# Side chain by side chain: a minibinder and its target

Our target was S-adenosylmethionine decarboxylase related protein.

Target sequence: MKQMTANHLTDAEVIAEFKKDDCWGLCTSIDLKECDPATIRDAEKIHQFVLELADLIDMKRFGEPQIIHFGPNERVAGYSMTQLIETSLLSAHFANDTNAAYIDIFSCKEYAPSVAAEFCRKFFGAKRMNNTVFFRSI

Starting binder: NEQLKKVIKGLEMALGIVEDLYAQADNEEDRKALAKIINRKEFIIAGLEEQLEEEEEEEEEERRHH

Predicted starting complex, target first:
Amino acid sequence: MKQMTANHLTDAEVIAEFKKDDCWGLCTSIDLKECDPATIRDAEKIHQFVLELADLIDMKRFGEPQIIHFGPNERVAGYSMTQLIETSLLSAHFANDTNAAYIDIFSCKEYAPSVAAEFCRKFFGAKRMNNTVFFRSI
Amino acid sequence: NEQLKKVIKGLEMALGIVEDLYAQADNEEDRKALAKIINRKEFIIAGLEEQLEEEEEEEEEERRHH
């Protein structure tokens, strides 16, 4: 079994490997730090983000995004989002305390992971990003 | 609190996906990357579950007047 993580590959190489190996899924977990505080606290902007991300990766949404804010638990206070897509799941949590965002794109269809990650970083104005790209065999 | 339950369920599904991948990993580098993701998701889910438990305890206390 080759290495499951694919961070050493370009988007073109990721897509080629996904198709060659007939993988069950392509997953990207995106950690954003030092996000714009106003954007991560705005449910309407988060809703727009979900629409734009799904369109960018060419994936059909099933139903509307579920976006909920909770507090007063400061450790996790902020918005959480889930969205079913044609091939799996988008999810995210936005932490008010640290202005961080944790975004997951778990898909059974190929997409360009670096393009998607950079879109997420730009949308939320993050100064730092760390993403993990990995294949799902089953 | 139906929305909170739905969000928790979605995050638990995402956690399950990463946990399955962790169980399949055959090298330490992949396990380390997946463990980091697992730990963060567990931390977030635990916080959301605490909030859900608090809301359910408040409802139970209203039903149990002294």
């Amino acid at each position: 079994m080759k290495q499951m993580t694919a961070n050493h590959l370009t988007d073109a190489e990721v897509i080629a490997e996904f198709k060659k190996d007939d993988c069950w899924g392509l997953c990207t977990s995106i950690d954003l730090k030092e996000c714009d505080p106003a954007t991560i606290r705005d449910a309407e902007k988060i809703h727009q983000f979900v629409l734009e991300l799904a369109d960018l990766i060419d994936m059909k949404r099933f139903g509307e995004p579920q976006i909920i804010h909770f507090g007063p638990n400061e450790r996790v206070a902020g918005y959480s989002m889930t969205q079913l897509i044609e091939t799996s799941l988008l999810s995210a949590h936005f932490a008010n305390d640290t202005n961080a965002a944790y975004i997951d794109i778990f898909s059974c269809k190929e997409y360009a992971p670096s393009v998607a990650a950079e879109f997420c970083r730009k949308f939320f104005g993050a100064k730092r990003m760390n993403n993990t790209v990995f294949f799902r065999s089953i | 609190n139906e929305q909170l339950k739905k969000v928790i369920k979605g995050l638990e599904m995402a956690l399950g996906i990463v946990e399955d991948l962790y169980a399949q990993a055959d090298n330490e580098e992949d396990r380390k990357a997946l463990a980091k993701i697992i730990n963060r998701k567990e931390f977030i889910i635990a916080g959301l579950e605490e909030q859900l438990e608090e809301e359910e305890e408040e409802e139970e206390e209203e039903r149990r007047h002294h």

Every structure and outcome here was a computed prediction, untested by experiment.

## 1. L48->K

We began with L48->K, and predicted affinity fell. In the binder's second helix, L48 had rested against target F70. The variant could not be placed reliably, but a charged lysine was probably a poor partner for that aromatic ring. The starting design remained the current lead.

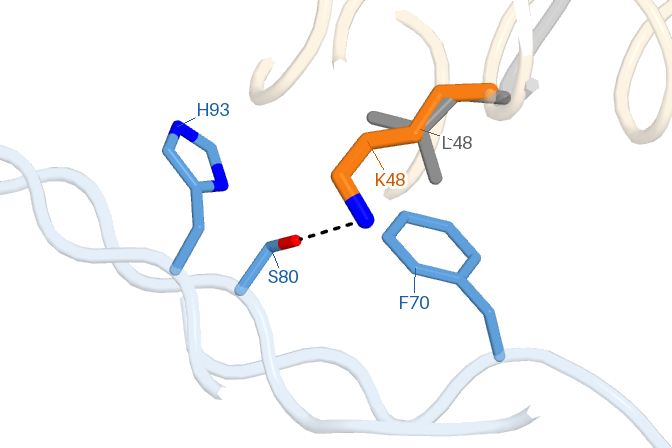
L48->K, with the old side chain gray, the new one orange, and target F70, S80 and H93 blue. In every panel, a dashed line is a polar contact in that particular model; the text goes by what most predictions agree on, which may be fewer bonds.

## 2. V7->W + D26->M + L48->Y

In the model, V7->W + D26->M + L48->Y seemed unfavorable to binding. V7, in the binder's first helix, had touched target I68 and S80, and L48 had met target F70; the binder's loop residue D26 had no steady partner. The larger rings may have crowded the interface, though the new arrangement was uncertain.

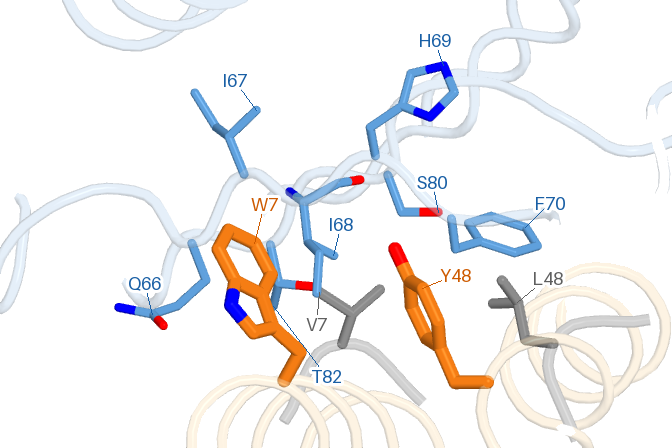
V7->W and L48->Y near target I68, F70 and S80.

## 3. Q51->E

Our predicted verdict on Q51->E was roughly affinity-neutral. This second-helix glutamine had only grazed target F70 and G71, so perhaps there was little to lose. The glutamate's position was unresolved, and the current lead stayed.

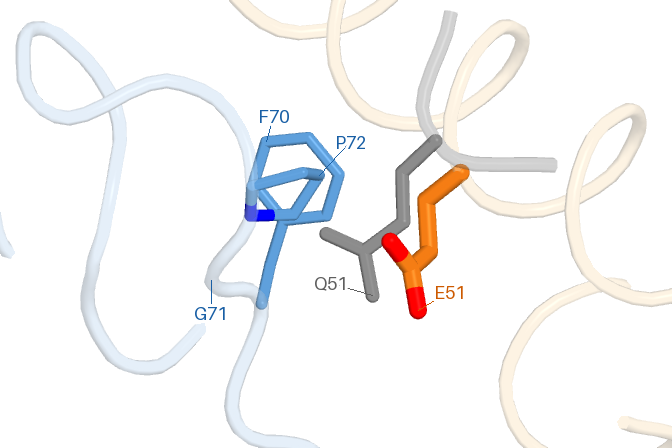
Q51->E beside target F70, G71 and P72.

## 4. A33->Y

The sequence containing A33->Y was predicted to bind far more tightly. On the second helix, alanine had scarcely reached target T132. Tyrosine lay against target T132 and F134 and hydrogen-bonded to D31, suggesting that its ring and hydroxyl both suited this partly polar patch of strands.

Elsewhere, binder L21 gained contact with target C27, while binder R40 lost its salt bridge to target D31. This became the current lead.

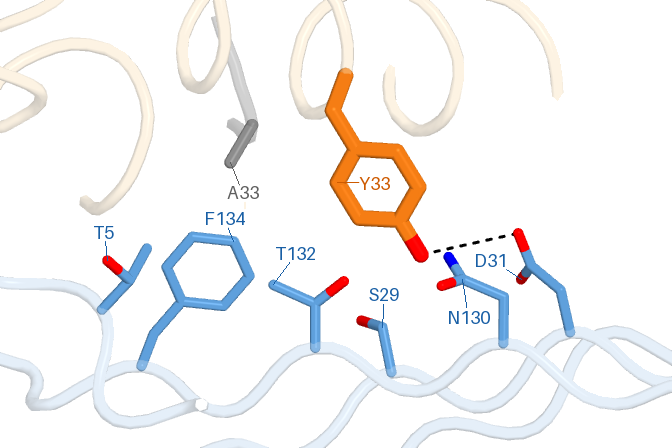
A33->Y among target D31, T132 and F134.

## 5. G47->W

Next to the current lead, the G47->W variant bound far worse in the model. This second-helix glycine had brushed target F70. No dependable structure emerged, but there may have been too little room for tryptophan's double ring.

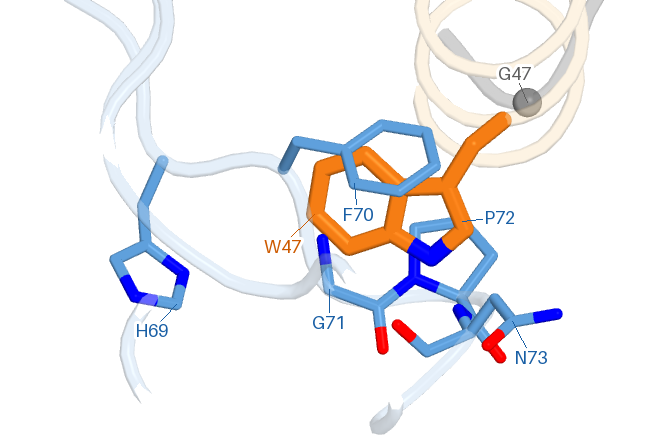
G47->W, overlaid on the earlier design's pose, near target F70, G71 and P72.

## 6. I44->N

The I44->N variant was predicted to bind much less tightly than the current lead. From the second helix, I44 had nestled against target F70 and H93. Asparagine's contacts were unknown; its polar amide was presumably a poor substitute for hydrocarbon against those rings.

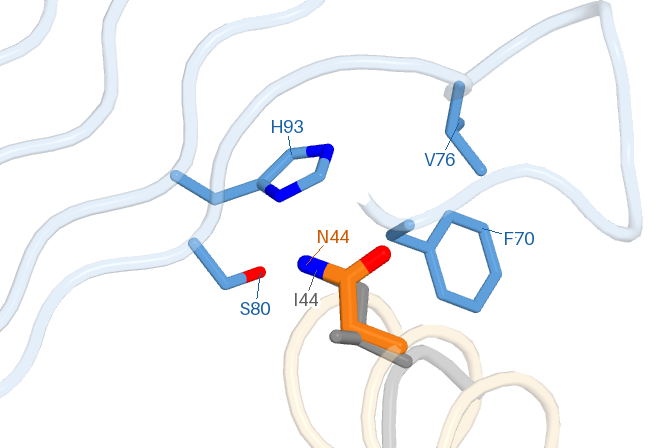
I44->N, overlaid on the earlier pose, near target F70 and H93.

## 7. M13->E + F43->I + L48->M

With M13->E + F43->I + L48->M, computed affinity fell sharply. First-helix position 13 traded target L84 for L89. On the second helix, F43 had covered target F70, N73 and V76, whereas isoleucine only skimmed V76. Binder M48 still reached target F70.

Lost aromatic coverage or a charge beside leucine could have hurt, but we could not separate the changes.

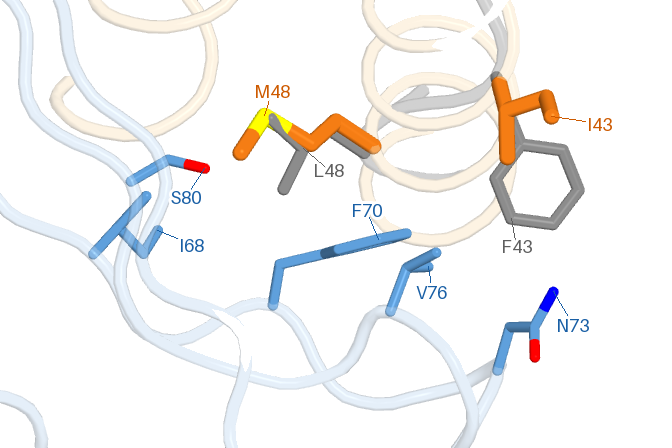
L48->M and F43->I near target F70, N73 and V76.

## 8. Q3->V + I17->M + R40->L

Placed in the current lead, Q3->V + I17->M + R40->L appeared favorable to predicted binding. Early in the first helix, valine kept contact with target Q66 and gained I68, giving up glutamine's hydrogen bond to the target's I67 backbone. Binder M17 retained target F106 and R136, and second-helix L40 retained target Y102.

Elsewhere, binder Q24 met target R136, binder Y33 settled against target D31, and binder Q51 hydrogen-bonded to the target's G71 backbone. Added nonpolar contact may have helped, but the credit belonged to the group, and all three changes were carried forward.

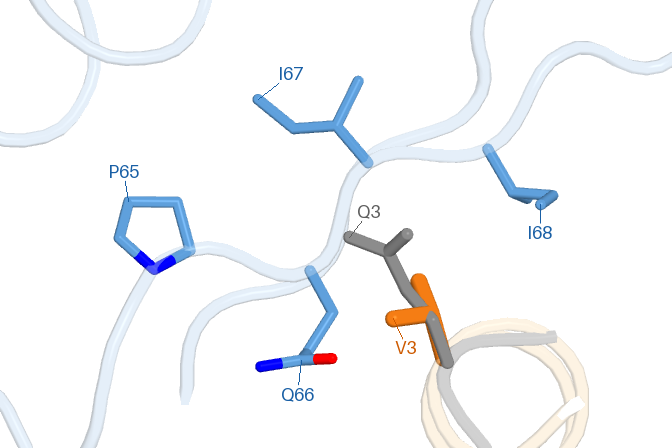
Q3->V beside target Q66, I67 and I68.

## 9. D20->G + F43->T + Q51->E

The prediction for D20->G + F43->T + Q51->E was strongly affinity-reducing. Binder D20 had formed a salt bridge with target R136, binder F43 had covered target F70, N73 and V76, and binder Q51 had engaged target G71 and P72.

Without a trustworthy new structure, we could only suspect that these contacts suffered, or that glycine loosened the first helix. Q51->E had been about neutral alone, but in an earlier design lacking its backbone hydrogen bond.

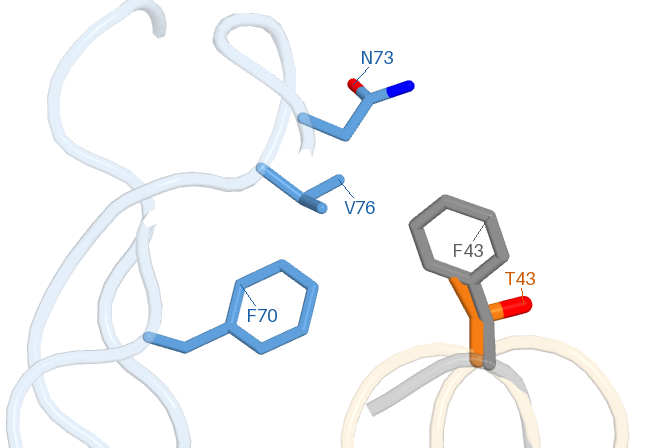
F43->T, overlaid on the earlier pose, near target F70, N73 and V76.

## 10. K6->T

The sequence containing K6->T bound far more loosely in the model. Both side chains touched target Q66 from the first helix, although binder M13 lost contact with target L84. These contacts did not readily explain so large a drop.

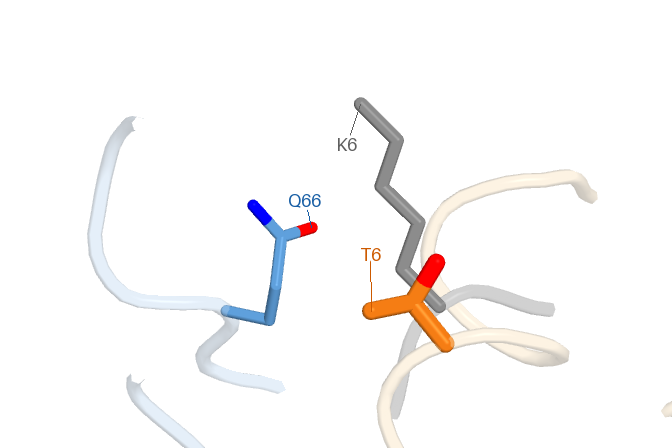
K6->T beside target Q66.

## 11. L34->A

Compared with the current lead, L34->A was predicted to bind far worse. This second-helix leucine had leaned on target F134. Alanine was probably too short to cover that ring, though the variant's placement was uncertain.

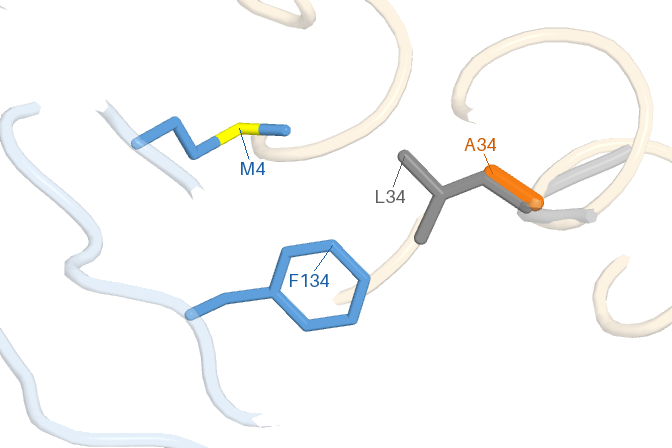
L34->A, overlaid on the earlier pose, near target M4 and F134.

## 12. Q24->D + D30->V + I44->Y

The Q24->D + D30->V + I44->Y variant was computed to bind less tightly. First-helix Q24 had touched target M4, R136 and S137, hydrogen-bonding to S137 and the backbones of F135 and S137; aspartate merely grazed M4. Second-helix position 30 exchanged contact with target M4 and a hydrogen bond to T5 for simple contact with T5. Binder Y44 kept target F70 and H93.

Binder L11 and M17 gained target H93 and L89, respectively, while binder Y33 left target D31 to hydrogen-bond with S29. The lost hydrogen bonds plausibly outweighed these gains.

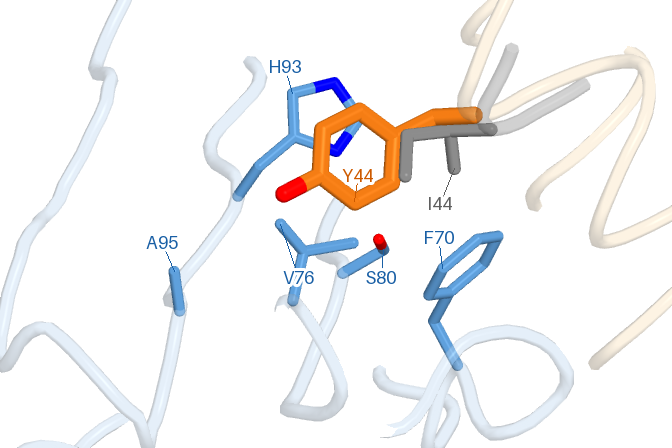
I44->Y among target F70, V76 and H93.

## 13. V3->E + M17->I + Y33->A

This step modified the binder through V3->E + M17->I + Y33->A, and predicted affinity dropped steeply. Binder V3 had contacted target Q66 and I68, binder M17 had met target F106 and R136, and binder Y33 had spanned target S29, D31, T132 and F134. Step 4 made losing tyrosine a reasonable suspect, but the changes came together and gave no reliable structure.

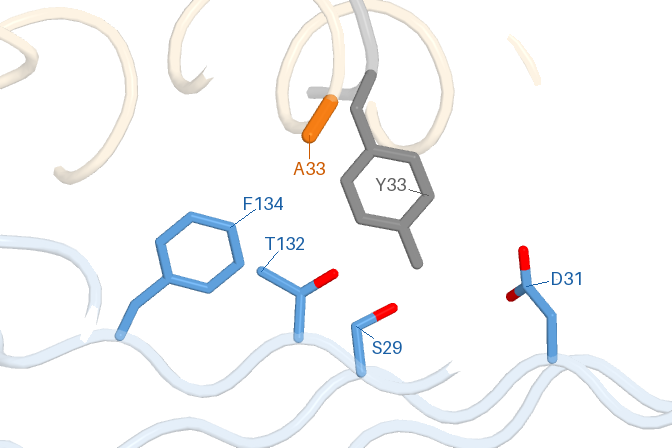
Y33->A near target S29, D31, T132 and F134.

## 14. G10->E

G10->E seemed highly unfavorable to modelled binding. This first-helix glycine had sat just within reach of target T82 and L89. Glutamate could not be located with confidence, but it may have pushed bulk and charge into a tight, partly nonpolar space.

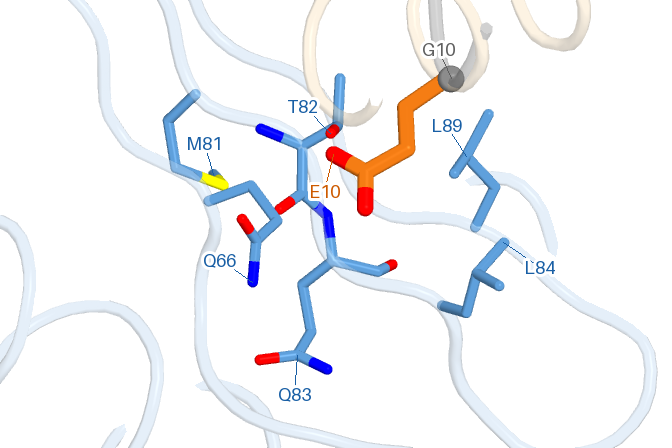
G10->E, overlaid on the earlier pose, near target T82, L84 and L89.

## 15. V3->K

The computed verdict on V3->K was affinity-reducing. Valine had rested on target Q66 and I68, whereas lysine only brushed Q66 and I67. Binder Q51 also lost contact with target P72. A long, charged side chain apparently fitted this strand less well.

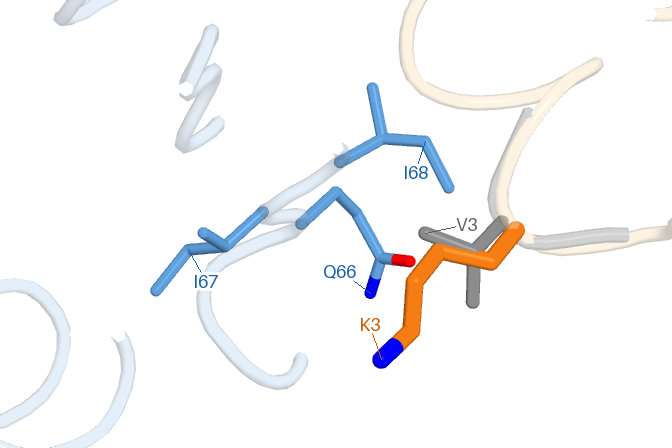
V3->K beside target Q66, I67 and I68.

## 16. V3->E

The sequence carrying V3->E alone was predicted to bind more loosely. Valine's contacts with target Q66 and I68 became marginal with glutamate. Both charges had now cost us something here, suggesting a preference for a compact, nonpolar side chain.

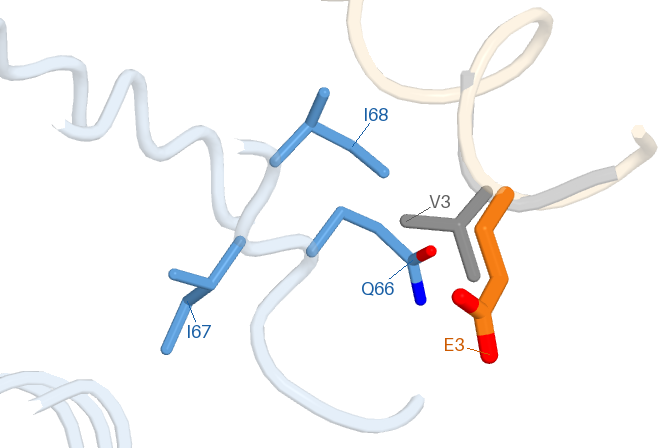
V3->E beside target Q66, I67 and I68.

## 17. I37->R

Next to the current lead, the I37->R variant bound better in the model. This second-helix isoleucine had only skimmed target S29. Arginine formed salt bridges with target D31 and D104, hydrogen-bonded to the target backbone at I30 and I103, and lay against target Y102.

Its reach and positive charge likely suited that acidic patch. Although binder Y33 lost contact with target T132, this became the current lead.

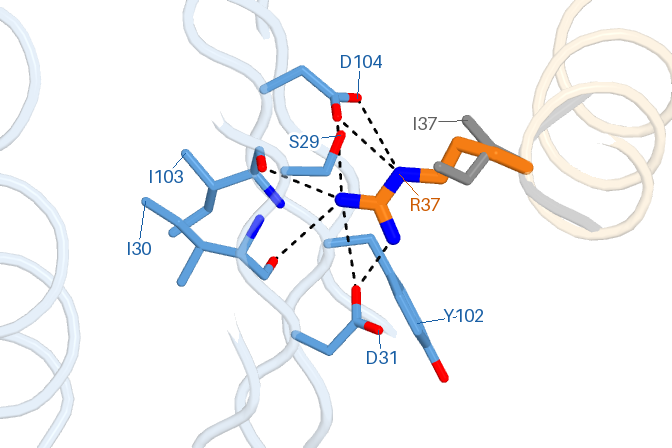
I37->R among target I30, D31, Y102, I103 and D104.

## 18. M17->V + D20->Q + Q51->V

The M17->V + D20->Q + Q51->V variant was predicted to bind less tightly than the current lead. Position 17 kept target F106 and added R136, but position 20's salt bridge to R136 became a hydrogen bond. Position 51 lost its hydrogen bonds to the target's H69 and G71 backbone and most of its contact with P72. Binder V3 also lost target Q66.

Weaker polar anchoring was a plausible cause, though no single change was isolated.

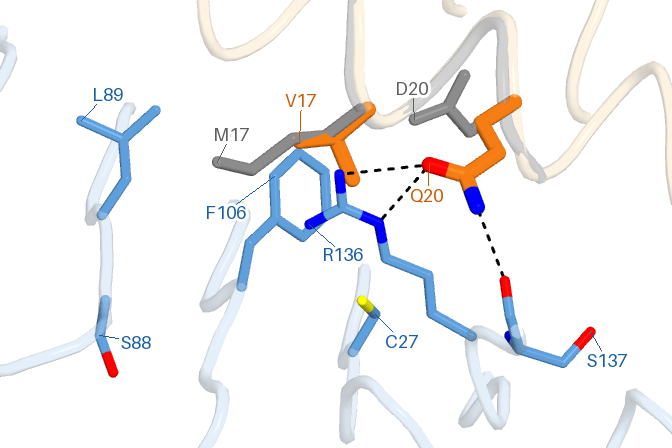
M17->V and D20->Q near target F106 and R136.

## 19. Y33->A

With Y33->A alone, predicted affinity fell. Tyrosine had touched target S29, D31 and F134 and hydrogen-bonded to D31; alanine found no lasting partner. The tyrosine apparently still mattered, even with binder R37 also engaging target D31.

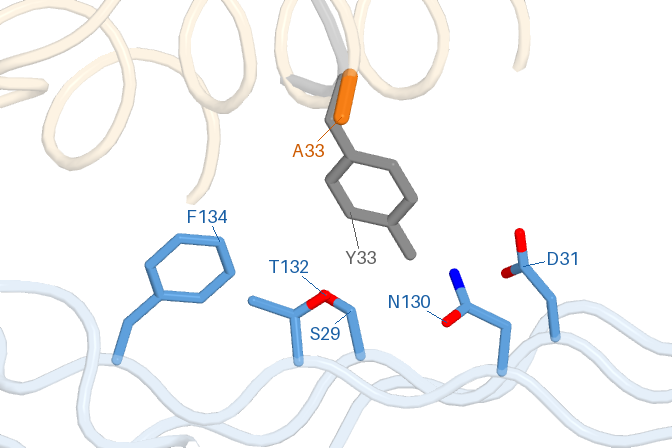
Y33->A near target S29, D31 and F134.

## What this target wanted

Our best design came from step 17 and carried Q3->V + I17->M + A33->Y + I37->R + R40->L. It was predicted to bind far better than the start, with a confidently modelled interface.

Final binder: NEVLKKVIKGLEMALGMVEDLYAQADNEEDRKYLAKRINLKEFIIAGLEEQLEEEEEEEEEERRHH

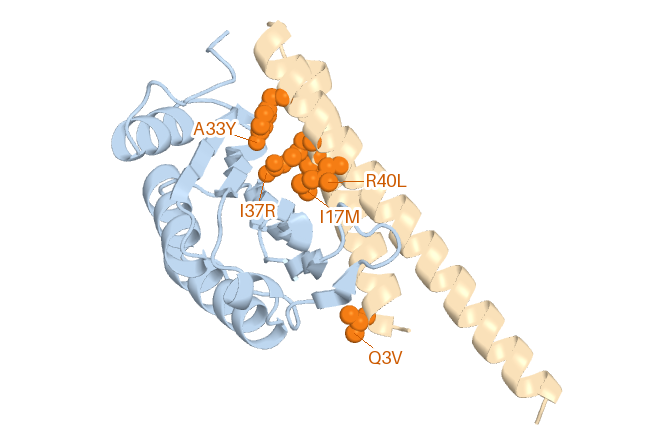
The final complex, with the target pale blue, the binder pale orange, and side chains differing from the start as orange spheres.

So what did the predictions favor? The clearest gains came from tyrosine at binder position 33, spanning target D31 and F134, and arginine at 37, pairing with target D31 and D104. Around them, the predictions favored hydrophobic binder residues: V3 against target I68, L34 against target F134, and I44 and L48 against target F70. Lysine was preferred to threonine at binder position 6, for unclear reasons.

Grouped changes gave weaker support for keeping the binder's aromatic F43, its D20 salt bridge to target R136, and its Q24 and Q51 hydrogen bonds to the target backbone.

Finally, the predictions argued against large side chains at binder G10 and G47, charge at 3, lysine at 48, asparagine at 44, and trimming Y33 or L34 to alanine.